Mutating a minibinder against the acetylase RimI

The target is ribosomal protein S18 acetylase RimI from Thalassospira.

Target sequence: MKDRMTMTAKHPYPVAPPHIRIATAQDVDDIHAMLFEIARATGCEDKFKSKPEDLARDGFGHRPAFEALIAHDGDVPVGLCLYFPSYSTFRGKAGIYIQDLFVAPEYRGGGFARHLIAKVAERARSQGGHYIRLSVDAGKIIGQRFYARIGMRHAHDERIHVLDGDAFDALIDG

Starting binder sequence: MTEVARRIVARVDAAIARGATPGELEELVAELLEQVDPNDPEQVAEFQALLDRLAEEFGQNLGA

Here is the predicted structure of the unmutated complex.
Amino acid sequence: MKDRMTMTAKHPYPVAPPHIRIATAQDVDDIHAMLFEIARATGCEDKFKSKPEDLARDGFGHRPAFEALIAHDGDVPVGLCLYFPSYSTFRGKAGIYIQDLFVAPEYRGGGFARHLIAKVAERARSQGGHYIRLSVDAGKIIGQRFYARIGMRHAHDERIHVLDGDAFDALIDG
Amino acid sequence: MTEVARRIVARVDAAIARGATPGELEELVAELLEQVDPNDPEQVAEFQALLDRLAEEFGQNLGA
């Protein structure tokens, strides 16, 4: 129990962390719902274009673009970590890139997010992986602090560049 | 605790009590950072302690 004052809508009892497992195609609707909750909670609903059929096709088809670990409390989805393979050529090491992390409000503050990340890392290491990378928006200082407290180092010298839309097509066609 | 930190903590706690989302808290905290004197080590440390307190409850969601 802690000093966070007034918004304590947590479980009234100590509970074991929810069971974490690899997601399958049957989880697509729950994954999509959790991704939408991330977008809603950060005010990004207008940017959220993904549909369940996109996830089914690209995550659980012939050549999966990602994996996810998922957790439920009964039938209620409460945790998601969605990630894909990464490779560091200068280090000669495989790793993973975490794309999304969601923990339901009822399970926040008790270490479950760290546990979920640790389970992803454990799975990656069993498959030869040696690192995790992720990106946090420059303006999300609370979020940046969370990952720093886990031990992630901010790679100050890297900036993400994007080519998409008409500019992507123009490079190919022009 | 410094007077600046007391005001900042009070505003953050009030927002939490009203049900602020993680995104709303990020915006509020970024605004409140402007009130911290970066040359006052006590204020800086107090603001960092606030971030540490908030990170566990509100900092874990990630998406793009």

None of these binders has been made or assayed, and all structures and binding effects are predictions.

The first variant combines I16G, T21S and L54A. Binder I16, in helix 1, has no steady target contact, loop residue T21 hydrogen-bonds to the backbone of target A41, and L54, in helix 3, rests against target I142. With these mutations, predicted binding weakens, and the starting sequence remains the working design. The variant cannot be placed reliably on the target. Lost hydrophobic contact or a helix loosened by glycine could be responsible.

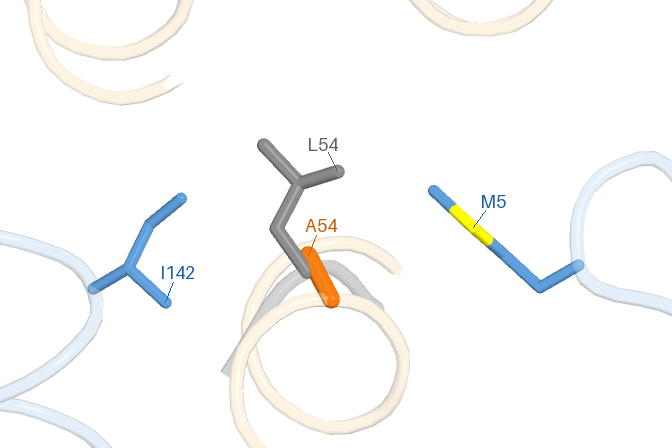
L54A near target M5 and I142, with the old side chain in gray, the new one in orange and target residues in blue. Only one of the repeated predictions is pictured each time, with dashes for its possible hydrogen bonds; only those that persist from model to model count as bonds in the text.

The next variant pairs L54A with A17T and E57S. Binder A17 makes no lasting target contact, while E57, in helix 3, forms a salt bridge with target K10 and touches R108. By the model's reckoning, this variant is a weaker binder than the working design, and it is dropped. Its position is also uncertain. The shared L54A suggests that covering target I142 matters, although neither variant isolates it.

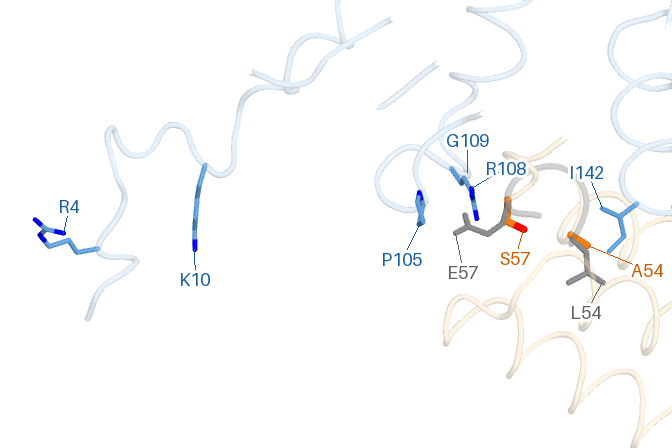
E57S and L54A near target K10, R108 and I142.

D52K replaces a helix 3 aspartate that forms salt bridges with target R145 and R149. With D52K installed, the binder is expected to prove far inferior, and D52 stays. No dependable complex emerges, probably because lysine turns attraction to the arginines into repulsion.

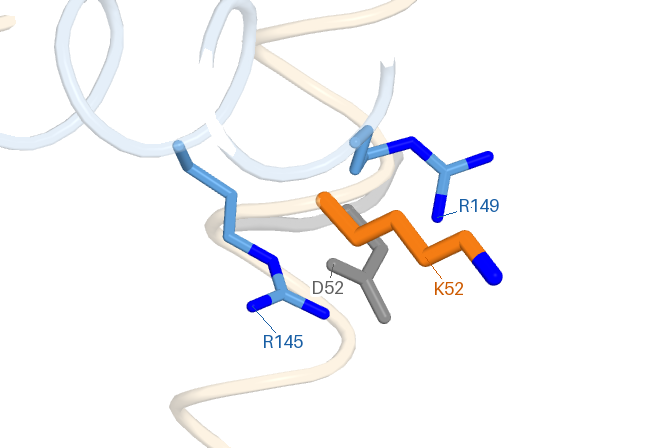
D52K beside target R145 and R149, with the variant laid onto the earlier design's pose.

A64R changes the binder's last residue, which only grazes target Q99 and D100. With A64R, predicted binding holds steady, and the mutation is not kept. The arginine forms a salt bridge with target D137 but also approaches the positive K47, so gain and penalty may cancel.

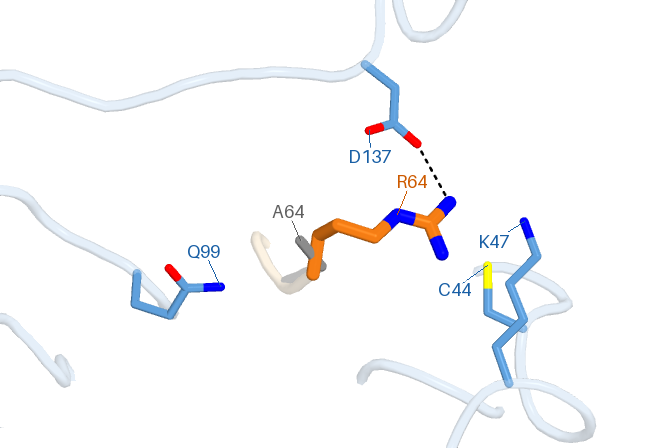
A64R near target K47, Q99 and D137.

Q60A shortens a residue in the binder's C-terminal loop. Its side chain lies against target V103, R108, A113 and F146, and its backbone hydrogen-bonds to Y147. The model rates this variant about as good a binder as the working design, which stands. Alanine retains only the contact with target F146, and binder N61 loses its hold on target F102 and V103. These lost contacts evidently contribute little net benefit.

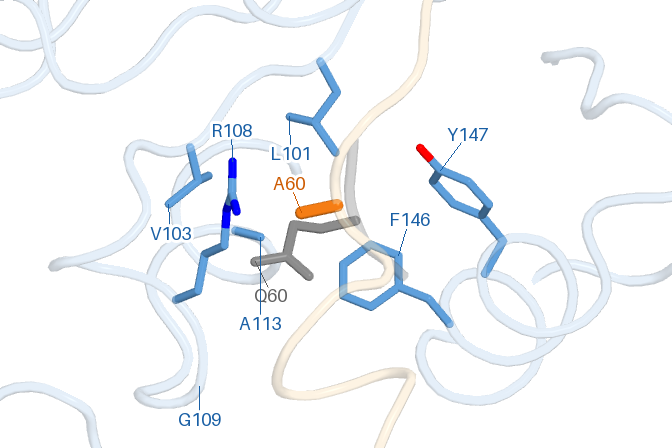
Q60A near target V103, R108, A113 and F146.

E26Q and L62Y come together. Binder E26, in helix 2, hydrogen-bonds to the backbone of target I141, I142 and G143. Binder L62 pairs its backbone with target L101 and nestles among L101, L134, V136 and Y147. With both installed, the binder is predicted to prove inferior, and the pair is discarded. No clear binding mode is found. Glutamine lacks the charge that suits backbone NH groups near the start of a helix, and tyrosine may crowd the leucine's pocket.

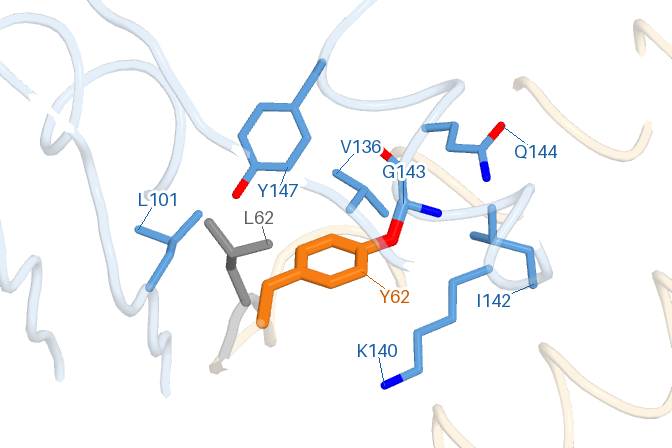
L62Y among target L101, V136 and Y147.

E56I removes a helix 3 glutamate that forms a salt bridge with target R114 and a backbone hydrogen bond with G109. With E56I, computed binding weakens, so E56 stays. The model cannot settle on a placement. Isoleucine offers the arginine no countercharge, and its branched side chain may also suit the helix less well.

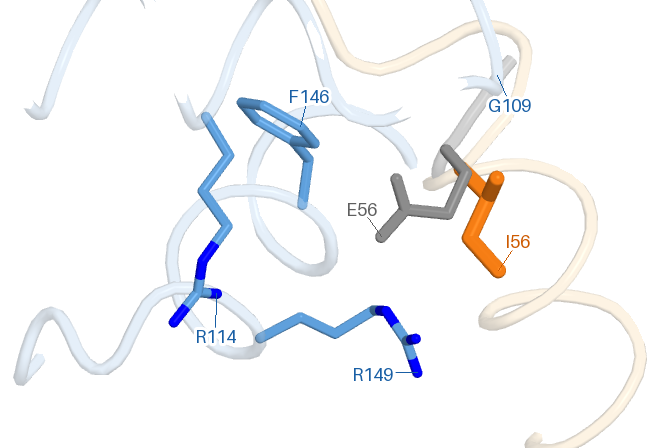
E56I near target G109, R114 and R149.

Another variant combines A55M, G59A and N61Y. Binder A55 sits against target R145 and F146, G59 skims the same target helix, and N61 touches target F102 and hydrogen-bonds to the V103 backbone. By the model's reckoning, it binds about as well as the working design, and it is not adopted. Methionine reaches target R149, alanine meets I142 and F146, and tyrosine lies against I38 and T42. Losing N61's contacts and Q60's hydrogen bond to target Y147 may offset these gains.

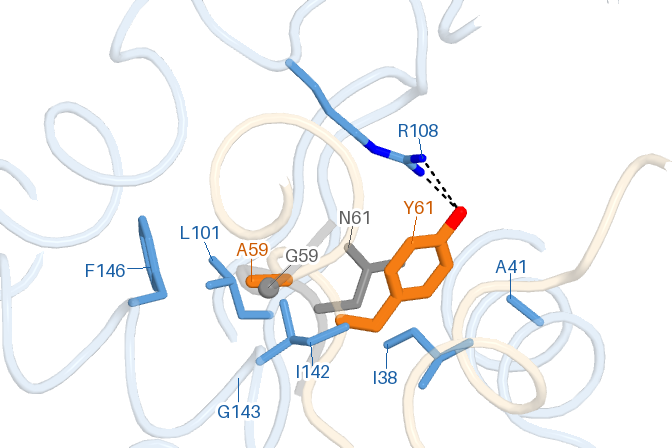
N61Y and G59A near target I38, A41, I142 and F146.

L54H, A55L and E57D all alter helix 3, at residues touching target I142, R145 and F146, and K10 and R108, respectively. With these installed, the binder is expected to prove far inferior, and none is kept. Its placement is unreliable. A polar histidine may suit target I142 poorly, or aspartate may fall short of K10. Bulk at position 55 is a less certain explanation, since methionine was accommodated there.

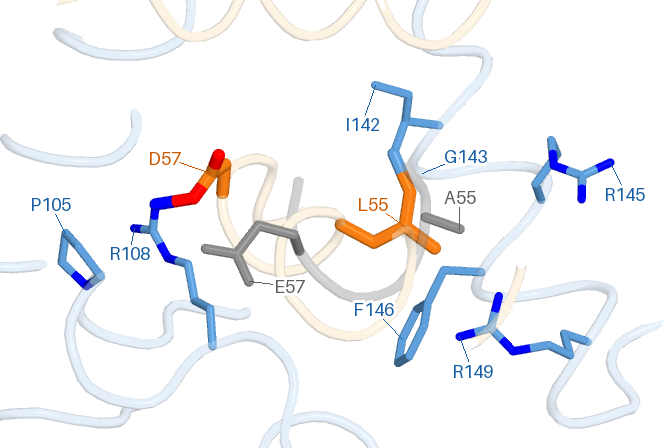
A55L and E57D near target R108, R145 and F146.

N61Y now appears alone, replacing the asparagine beside target F102 and V103. With N61Y, predicted binding improves greatly, and this variant becomes the working design. The tyrosine lies against target I38, A41, F102 and R108 and hydrogen-bonds to R108, while binder L62 gains contact with the strand at target I98, Q99 and D100. The ring probably fills a partly hydrophobic space that asparagine cannot. It sat differently alongside A55M and G59A, which may have masked its benefit.

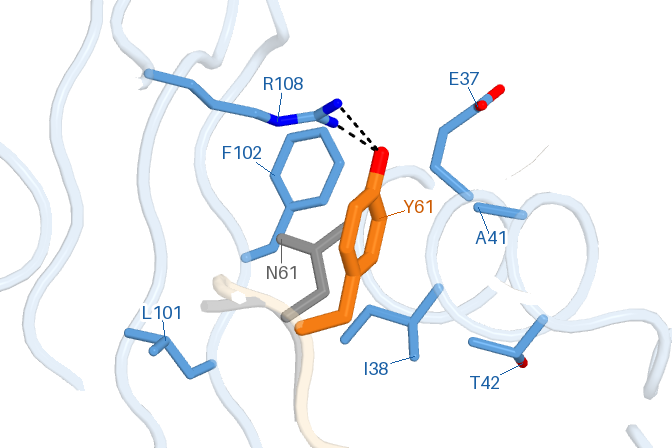
N61Y among target I38, A41, F102 and R108.

V29Q alters a helix 2 valine that rests on target I141 and I142. The model makes this variant a far weaker binder than the working design, so V29 stays. Glutamine still touches both isoleucines, but binder F47 and L51 lose contact with target I141. The longer, polar side chain appears to disrupt a hydrophobic cluster.

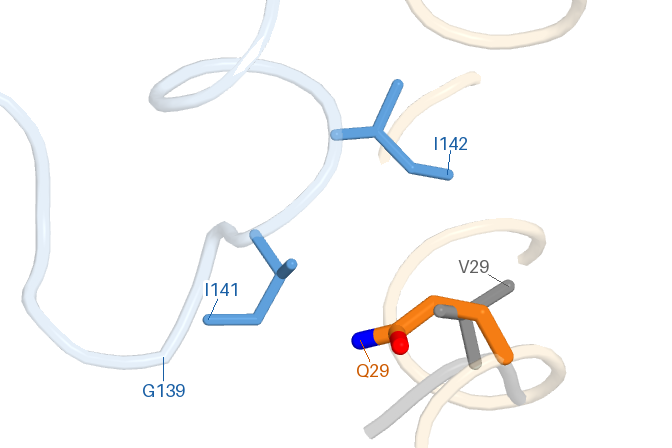
V29Q beside target I141 and I142.

E26Y and F47D replace the glutamate bonded to the target backbone at I141 to G143 and a helix 3 phenylalanine touching target I141. With both installed, the binder is predicted to prove far inferior, and they are dropped. No trustworthy arrangement results. Tyrosine is unlikely to reproduce the glutamate's hydrogen bonds, and aspartate brings charge into the hydrophobic cluster, so either could be responsible.

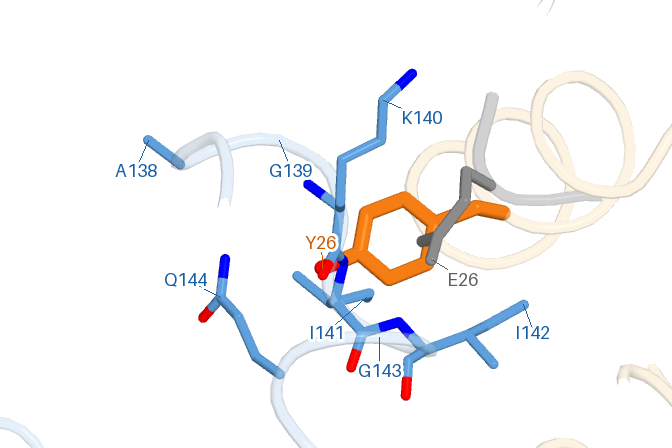
E26Y near target K140 to G143, with the variant laid onto the earlier design's pose.

F58Y adds a hydroxyl to a helix 3 residue that just brushes target I142. With F58Y, predicted binding weakens, and the working design is unchanged. Tyrosine makes the same marginal contact, so the contacts do not explain the loss.

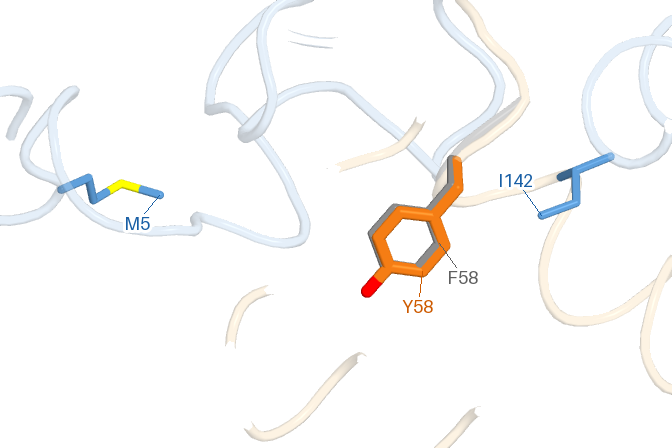
F58Y near target M5 and I142.

T21E, D52E and Y61W are tried together. Binder T21 hydrogen-bonds to target A41, D52 pairs with target R145 and R149, and Y61 hydrogen-bonds to target R108. By the model's reckoning, this variant is a far weaker binder, and it is set aside. E21 gains a salt bridge with target R40, E52 keeps the arginine pairing, and W61 covers much the same surface as tyrosine. The hydrogen bonds to target A41 and R108 disappear, however, which may account for part of the loss.

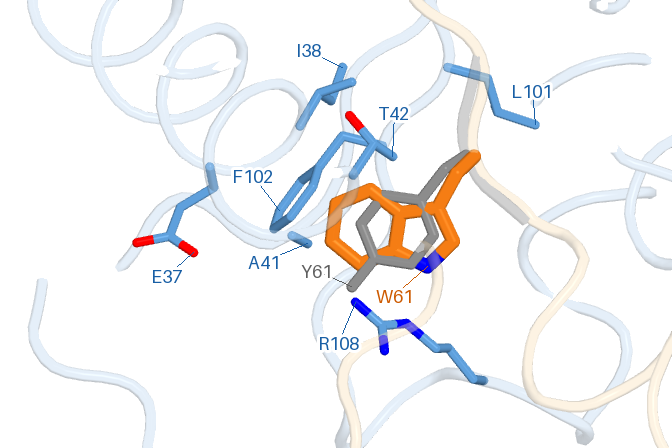
Y61W among target E37, I38, F102 and R108.

F58Y returns with A30R, which replaces a helix 2 alanine in faint contact with target G139 and I141. With both installed, the binder is expected to prove superior, and it becomes the working design. Arginine lies against target G139 and hydrogen-bonds to its backbone, while Y58 stays peripheral and binder T21 loses its bond to target A41. Because F58Y alone was unfavorable, the gain probably comes from arginine reaching the target loop.

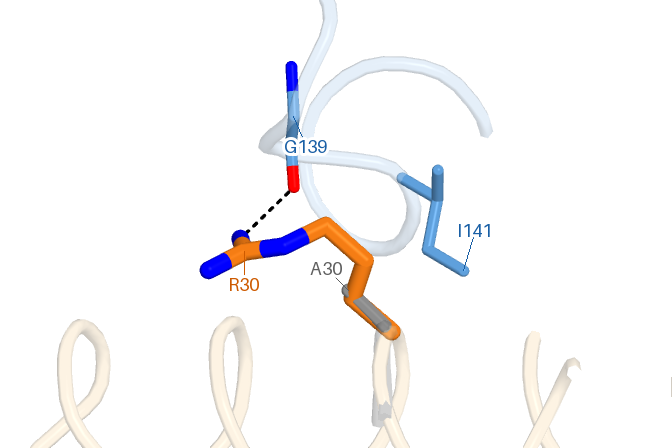
A30R near target G139 and I141.

V29K puts lysine in place of the valine against target I141 and I142. With V29K, computed binding weakens sharply, and valine is retained. The binder no longer has a well-defined position. As with glutamine, a long side chain with a polar end seems ill suited to this hydrophobic patch.

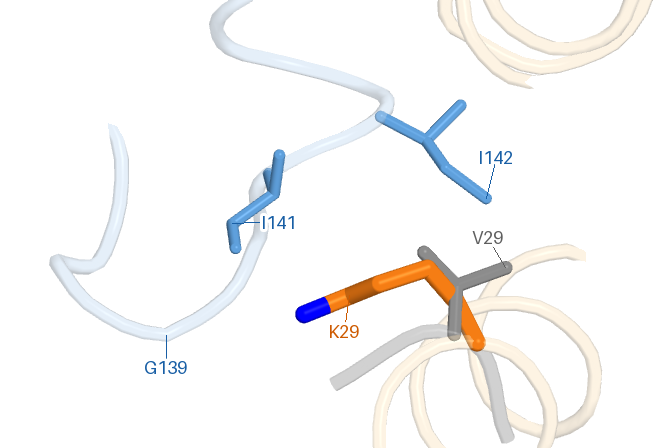
V29K beside target I141 and I142.

The next variant carries R30E, L51Q and E56Q. Binder R30 bonds to target G139, L51 in helix 3 touches target I141 and R145, and E56 now pairs with target R149. The model judges it a far weaker binder than the working design, which stands. The complex is too uncertain to interpret. The mutations remove a hydrogen-bond donor, a hydrophobic side chain and a countercharge at once, so their effects cannot be separated.

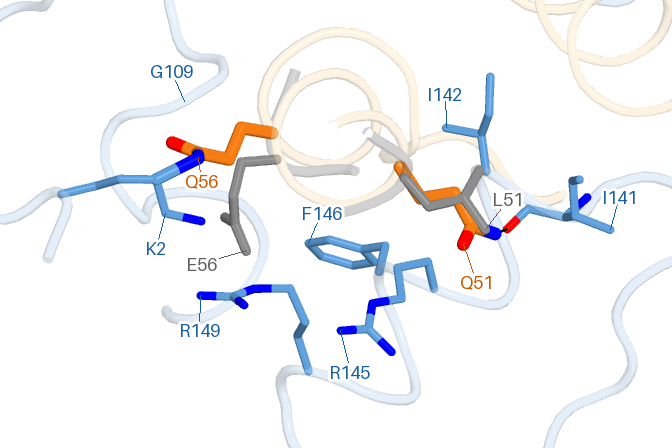
E56Q and L51Q near target G109, I141, R145 and R149.

L51A, L54I and A55E reshape the face of helix 3 that meets target I141, I142, R145 and F146. With these installed, the binder is predicted to prove far inferior, and they are discarded. Again the binding mode is unresolved. Smaller or differently branched side chains may cover the isoleucines poorly, and glutamate places a charge beside target F146.

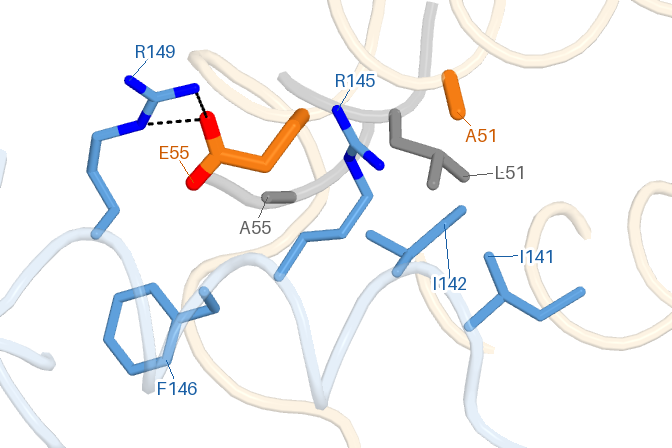
A55E and L51A near target I141, R145 and F146.

R11T, L33K and Q60G form another variant. Binder R11, in helix 1, has no steady target contact, L33 in helix 2 grazes target I141, and Q60 touches target R108, A113 and F146. With these mutations, predicted binding improves, and all are carried forward. T11 and K33 add no contacts, and G60 touches the target only lightly. Binder P22 gains contact with target R108, while R30 and E56 lose their bonds to target G139, G109 and R149. Glycine may let the loop settle more easily, but the contacts do not clearly explain the gain, and no mutation is isolated.

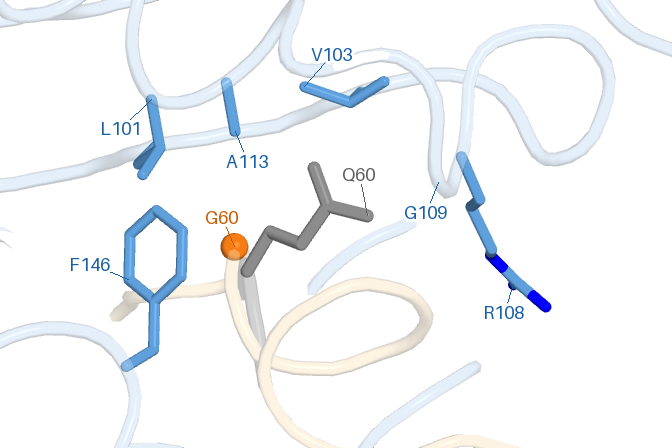
Q60G near target V103, R108, A113 and F146.

This working design is the best overall. It carries R11T, A30R, L33K, F58Y, Q60G and N61Y, has a confidently modelled interface, and is predicted to bind far better than the starting design.

Final binder sequence: MTEVARRIVATVDAAIARGATPGELEELVRELKEQVDPNDPEQVAEFQALLDRLAEEYGGYLGA

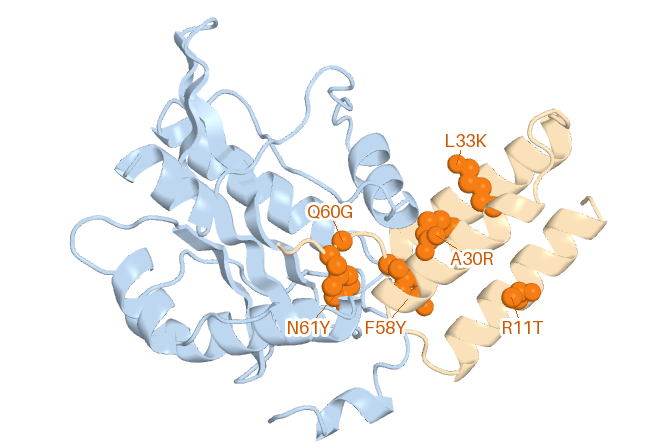
The final complex, with the target in pale blue, the binder in pale orange and side chains that differ from the start as orange spheres.

The predictions favor a binder that grips the target helix from I141 to R149. Binder V29, F47, L51 and L54 give target I141 and I142 a hydrophobic cover, E26 hydrogen-bonds to the backbone at the helix's start, and D52 supplies negative charge to target R145 and R149. Glutamate is also preferred at binder position 56, near target R114, and arginine at 30 appears useful against target G139.

In the C-terminal loop, the predictions favor tyrosine at binder position 61, against target F102 and R108, and retain L62 along the strand around target L101. Position 60 needs no large side chain, and an arginine at 64 brings no net gain. The clearest things to avoid are a long polar or charged residue at 29, a positive charge at 52 and isoleucine at 56. Changes at 26, 47, 51 and 54 also look unfavorable, although they were tried only in combination.